# Fitting a minibinder to a DUF721 domain, mutation by mutation

A methionine sits on a helix of the DUF721 domain-containing protein from Candidatus Terrybacteria, its long, flexible side chain just beyond a patch of small alanines and a serine. This was the surface that our 84-residue helical minibinder faced.

Target sequence: MGFLHLKQIIERERDAHPALREVGKIDGLRQAWETRGIALIPAPLQAHARSTVRLEAFRRECVVLRTEDASTAALLMMVRRDLLEVFRGHCPELSVRDVVIRHS

Starting binder: EEEEEEELLEEIEEFEEELEERIKEARRKLSGRERDKIFEILQQAMQHIRRLARDPNVSPEEVYERLLYLRGVIEFIFRRLLRR

Modelled complex:
């Protein structure tokens, strides 16, 4: 293993693969959603909400949550500002600006 | 039994009517741009459930379960908005 060149190789691979950079940021946010975000939802509704919501992306400092279920989309919209505070508290280094709820 | 299925479908229709009236009441009492978006999505949720209720491949029990979930969502939203 070439110690002096390994850093340059890793940085080149990371720069050439935008998806790898995105995965690193998304993992922390997914953990925040799965632990603290879901807890904002009333307990009887959590199982279904957990099964239909996906953290899709982190783009332009916005966390994108997607769900195909319109009822769950309305629920997420209602707690959107609380979700923002969860993401900011759990991942302060990402400087999360907003949470975007997409229904499709 | 055909009689049991018909009774369930009638109960679903009554449930749908109750939810529609609750959504309409909330829209009249609680206005605002962000609140309007939430209520537009709630209307979409009801319309989707109505489509599922007419889909022969979707059981009435599944439709009823989705209605109960929507009811819980609406109750949570109402409690949160009306406590101001």
């Amino acid at each position: 293993m070439g110690f002096l060149h390994l850093k340059q190789i890793i940085e080149r691979e990371r720069d050439a693969h935008p998806a790898l950079r995105e995965v690193g940021k998304i993992d922390g946010l997914r953990q925040a959603w799965e632990t603290r975000g879901i807890a904002l939802i009333p307990a009887p509704l959590q199982a279904h909400a957990r099964s239909t919501v996906r953290l899709e992306a982190f783009r332009r400092e916005c966390v994108v949550l997607r769900t195909e279920d319109a009822s769950t989309a309305a629920l997420l919209m209602m707690v959107r500002r609380d979700l923002l505070e969860v993401f900011r508290g759990h991942c302060p280094e990402l400087s999360v600006r907003d949470v975007v709820i997409r229904h499709s | 039994e055909e009689e049991e299925e018909e009774e369930l479908l009638e109960e679903i229709e009554e449930f749908e009517e109750e939810l529609e009236e609750r959504i309409k009441e909330a829209r009249r009492k609680l206005s605002g741009r962000e609140r309007d978006k939430i209520f537009e999505i709630l209307q979409q949720a009801m319309q989707h459930i109505r489509r599922l209720a007419r889909d022969p491949n979707v059981s009435p029990e599944e439709v009823y379960e989705r209605l109960l979930y929507l009811r819980g969502v609406i109750e949570f939203i109402f409690r949160r908005l009306l406590r101001r």

Binder helices 2 and 3 lay against the target from A70 to D82, a stretch that includes that methionine, M78. Each variant was made from the best design so far, called the reference, and compared with it. All structures and binding effects here were computed, and would need experiments to confirm them.

## 1. Y69T, L70H and I77F

In the predictions, Y69T, L70H and I77F together seemed highly unfavorable to binding. In the reference, binder Y69 on helix 3 rested against the target's L45, H48 and S71 and hydrogen-bonded to T72. Binder L70 grazed target S71, and binder I77 met target A74 and M78. The variant could not be placed reliably, and no single mutation could be blamed.

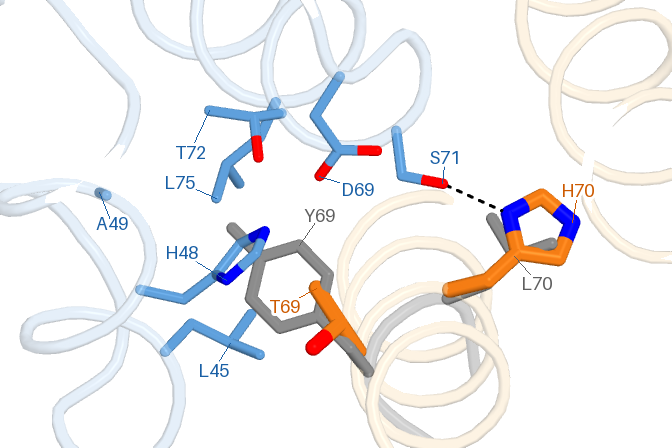
Y69T and L70H near target L45, H48, S71 and T72, with old side chains in gray, new ones in orange and target residues in blue. The close-ups each come from a single predicted structure, whose polar contacts are dashed; the discussion ignores those that don't recur across predictions.

## 2. Y69Q

Our model estimated that Y69Q alone greatly diminished binding. Glutamine still touched target H48 but gave up L45, S71 and the hydrogen bond to T72, while binder I77 came off target A74. Glutamine can form hydrogen bonds, but it probably could not replace a broad ring that both covered this surface and positioned a hydroxyl.

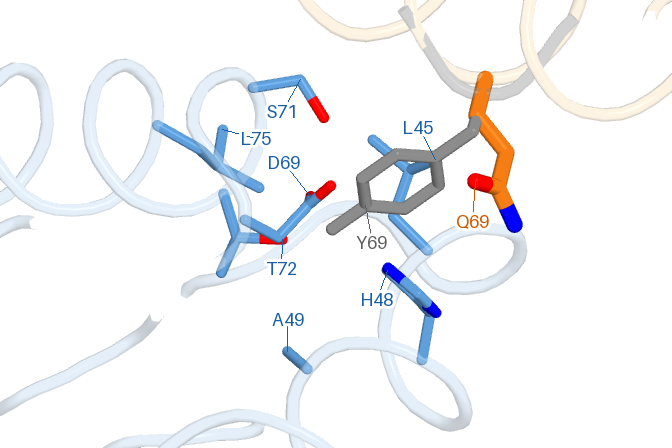
Y69Q with target L45, H48, S71 and T72.

## 3. A45P

A45P against the reference: the predicted advantage went to the reference. On helix 2, proline kept alanine's contacts with target A70 and S71, but binder K37 lost target M77, and binder I38 lost both M77 and M78. Proline lacks a backbone NH, so it may have distorted the helix and loosened the preceding turns.

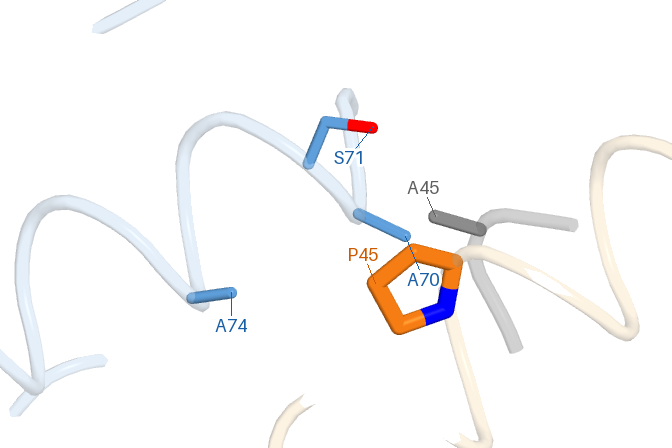
A45P with target A70, S71 and A74.

## 4. Y69L, L70V and I77V

Placed in the reference, Y69L, L70V and I77V appeared very unfavorable to modelled binding. Binder L69 retained target L45 and H48 but not S71 or T72, V70 still only brushed target S71, and V77 held target M78 without A74. Binder A45 also left target A70.

A new hydrogen bond from binder R66 to target H48, and packing between binder V73 and target L45, did not compensate. Losing the tyrosine was a plausible cause, though the valines may have contributed.

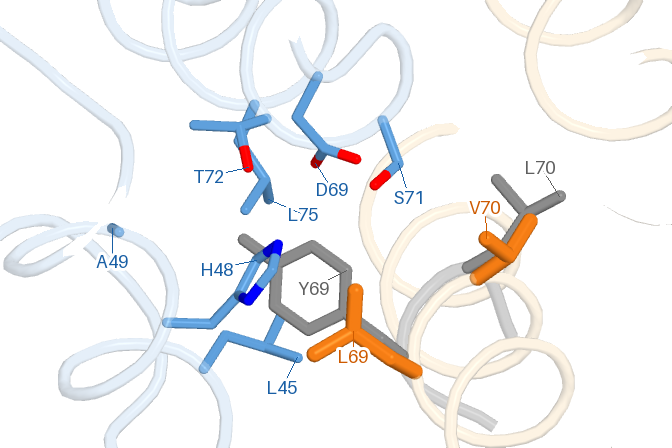
Y69L and L70V with target L45, H48, S71 and T72.

## 5. E34Q

By our model's estimate, E34Q left binding about the same. Binder E34, on helix 2, had formed a salt bridge with target R80, which the neutral glutamine hardly reached. The charge pair apparently added little, as often happens when water competes for both partners.

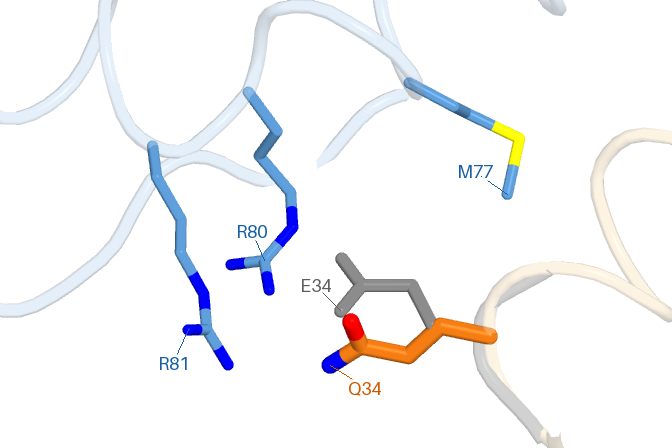
E34Q with target M77, R80 and R81.

## 6. I38N

Between I38N and the reference, predicted binding favored the reference. On helix 2, isoleucine had nestled against target M77 and M78, whereas asparagine only skimmed them. Binder F76 picked up target M78, but binder I77 lost target A74. A small polar amide was probably a poor partner for the greasy methionines.

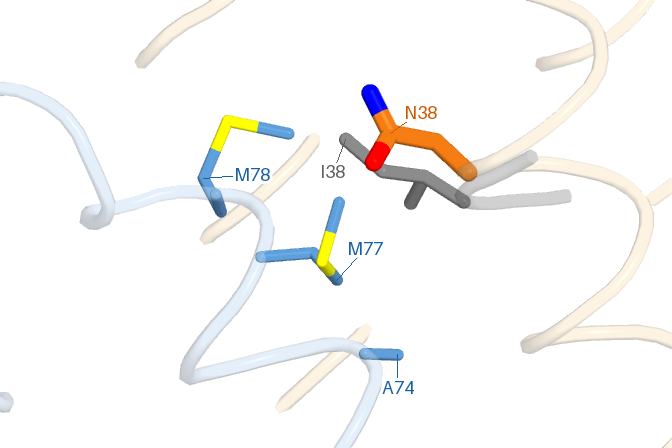
I38N with target A74, M77 and M78.

## 7. L70H, I77L and R80V

The combination of L70H, I77L and R80V seemed to hurt predicted binding badly, and it yielded no trustworthy arrangement of the complex. Binder R80 had leaned on target M78 and formed a salt bridge with target D82, a bridge that valine cannot make. With binder positions 70 and 77 also altered, beside target S71 and M78 respectively, the cause remained unresolved.

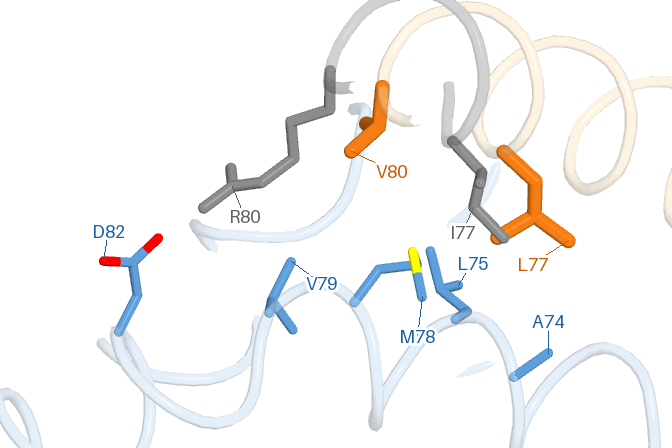
I77L and R80V with target A74, M78 and D82.

## 8. V73W

Our model estimated that V73W sharply reduced binding. The valine on helix 3 had fitted against target S71 and L75, and with tryptophan there was no dependable placement of the binder. Most likely the helices approached too closely here to admit such a large ring.

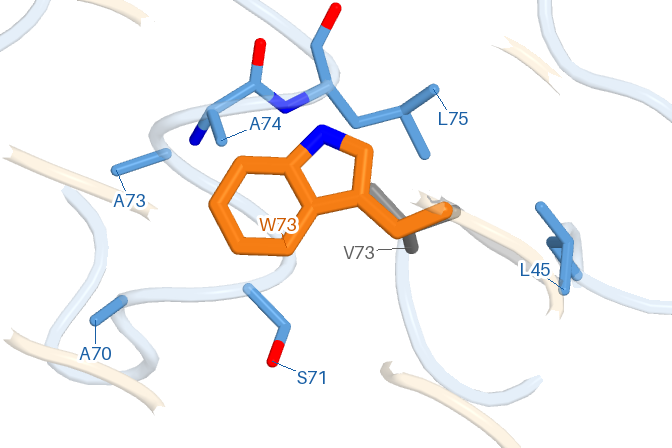
V73W laid onto the reference pose, with target S71, A74 and L75.

## 9. I77F

I77F versus the reference was a tie in predicted binding. Phenylalanine kept target M78 but lost A74. Binder V73 and F76 gained contact with that methionine as binder L81 let go, suggesting that this nonpolar cluster could rearrange around a ring. It also made I77F an unlikely sole cause of the loss in variant 1.

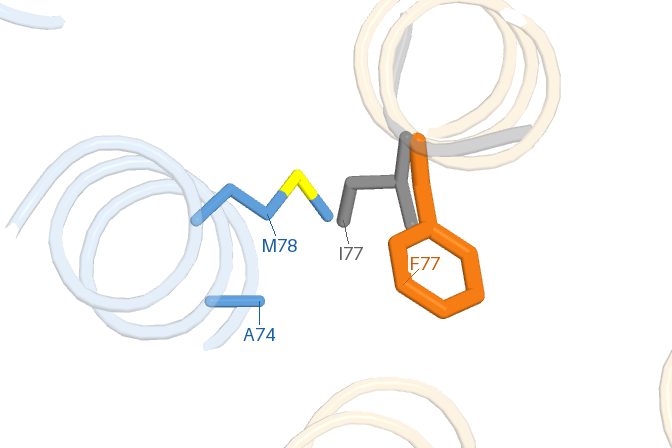
I77F with target A74 and M78.

## 10. I77R

I77R appeared strongly unfavorable to computed binding. The complex was too uncertain to read new contacts from, but the old ones offered a clue: target A74 and M78 provide no partner for a charge. Since bulky phenylalanine had been tolerated, burying arginine's charge was a likelier problem than size alone.

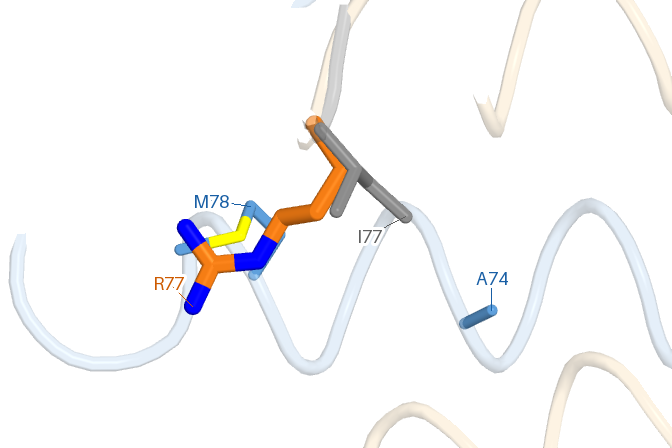
I77R laid onto the reference pose, with target A74 and M78.

## 11. E34Q, A45Q and I77L

Our model estimated that E34Q, A45Q and I77L together weakened binding. Binder Q34 made no lasting contact, Q45 kept target A70 but lost S71, and L77 kept target M78 but lost A74. Binder I41 also left target A74. Around target M78, binder F76 gained packing and binder R80 a hydrogen bond to its backbone, while binder L81 withdrew.

E34Q alone had been neutral, so crowding by the longer glutamine at 45 was a reasonable suspect, though it was never separated from I77L.

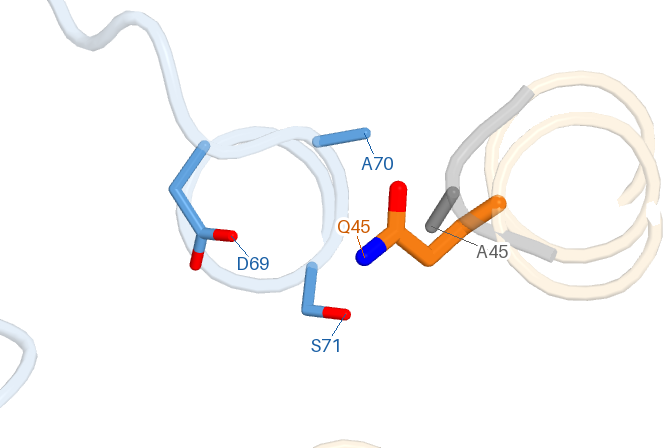
A45Q with target D69, A70 and S71.

## 12. E10K

E10K and the reference came out level in predicted binding. This position lay on binder helix 1, where neither glutamate nor lysine held a contact with the target. The charge reversal was presumably too remote to matter.

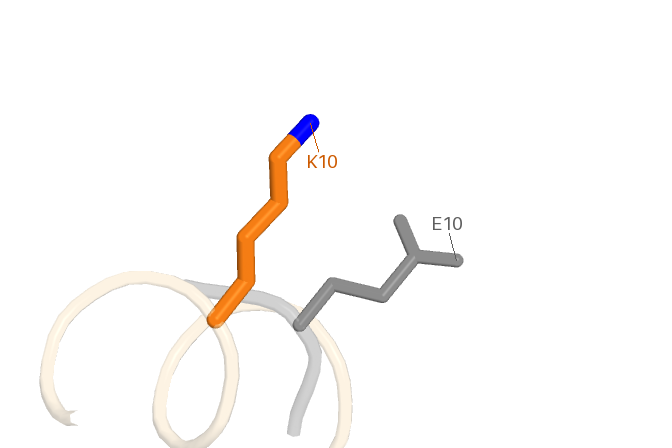
E10K, with the old binder laid onto the new pose and no target residue close enough to draw.

## 13. L52M

L52M seemed inconsequential for modelled binding. Although binder position 52 belonged to helix 2, it lay past the stretch that engaged the target. Neither leucine nor methionine made a persistent contact, which probably explained the indifference.

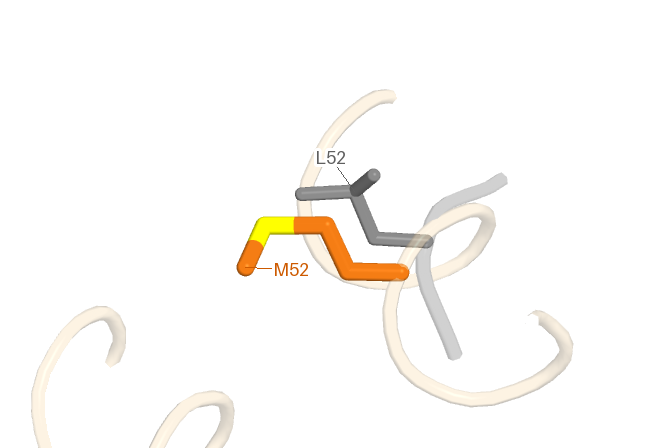
L52M, with no target residue near enough to show.

## 14. I38P

Our model estimated that I38P left binding essentially unchanged. Proline preserved the packing against target M77 and M78, and binder R80 added a hydrogen bond to the backbone of target M78. Unlike asparagine, proline offered a nonpolar surface. It also sat earlier in helix 2 than in A45P, perhaps making its backbone easier to accommodate. The starting design remained the reference.

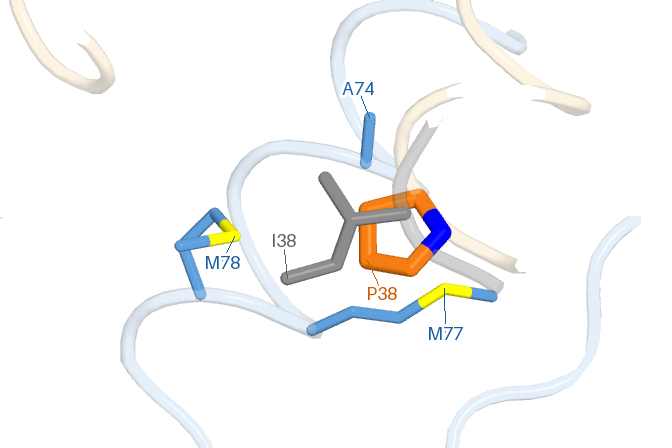
I38P with target A74, M77 and M78.

## 15. I41L

I41L against the reference: the predicted advantage went to the variant. On helix 2, isoleucine had touched target A70 and A74. Leucine kept both and extended to target A73 and H103. The two side chains are isomers, so moving the branch farther from the backbone probably gave a better fit over the shallow alanine patch. I41L was carried forward in the new reference.

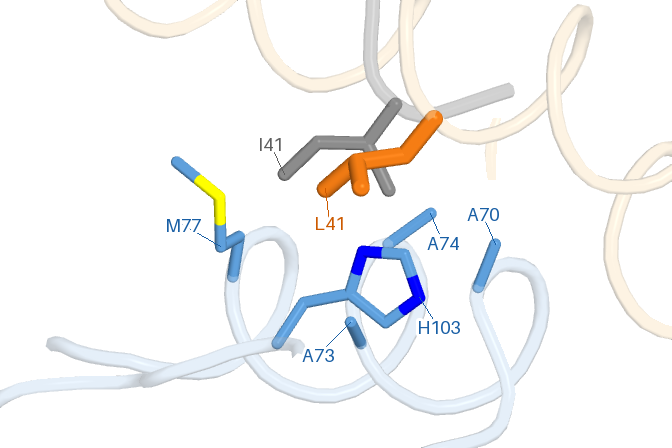
I41L with target A70, A73, A74 and H103.

## 16. L41F

Placed in that reference, L41F seemed favorable to predicted binding. Phenylalanine gave up target A70, retained A73, A74 and H103, and added M77. The small alanines likely left room for a flat ring, and both methionine and histidine tend to pack well with aromatics. This variant became the reference.

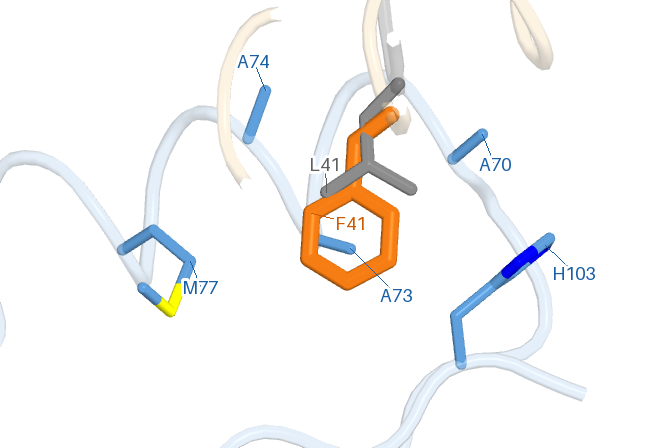
L41F with target A70, A73, A74, M77 and H103.

## 17. E5P, L30K and H48D

Our model estimated that E5P, L30K and H48D together boosted binding. Binder position 5, on helix 1, had no stable target contact before or after. In a loop, L30K removed a glancing touch on target M78, while H48D on helix 2 introduced one on target A70.

Elsewhere, binder E34 gained a salt bridge with target R81, binder Q44 traded its hydrogen bond to target H103 for packing on A70, and binder I77 settled against target A74, as it had at the start. The mutated residues' own contacts did not explain the gain, and no mutation could be credited individually. All three were kept.

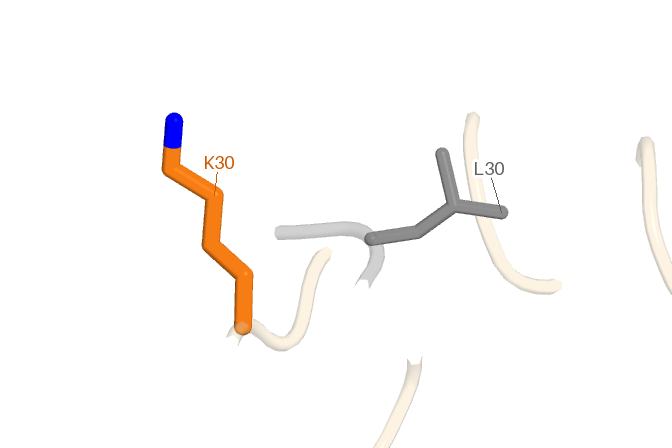
L30K, with the old binder laid onto the new pose and no target residue within drawing range.

## What this target wants from a binder

The best design was variant 17, carrying E5P, L30K, I41F and H48D relative to the start. Its predicted binding was far better than the starting design's, and its interface, which included a salt bridge from binder R66 to target D69, was modelled with confidence.

Final binder: EEEEPEELLEEIEEFEEELEERIKEARRKKSGRERDKIFEFLQQAMQDIRRLARDPNVSPEEVYERLLYLRGVIEFIFRRLLRR

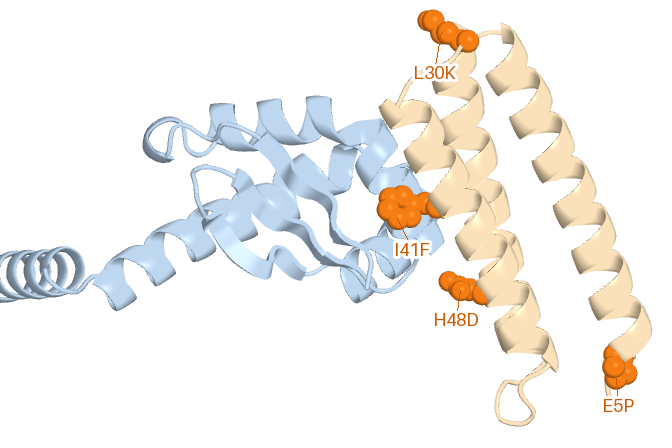
The final complex, with the target in pale blue, the binder in pale orange and side chains that differ from the start as orange spheres.

The predictions favored an aromatic residue on each contacting helix. At binder position 41, phenylalanine did best, spanning target A73, A74, M77 and H103. At 69, tyrosine combined packing on target L45, H48 and S71 with a hydrogen bond to T72, and every variant lacking it fared far worse.

Around the target's methionines, they favored nonpolar side chains: isoleucine or proline at binder position 38, and isoleucine or phenylalanine at 77. Near target S71, they favored keeping the binder's compact A45 and V73. Binder L42, F76, R80 and L81 completed much of the contact surface but were never tested individually, while positions 10, 34 and 52 tolerated the substitutions tried.

The changes to avoid, by these predictions, were a polar amide at binder position 38, proline at 45, a bulky ring at 73, a positive charge at 77 and the loss of the tyrosine at 69.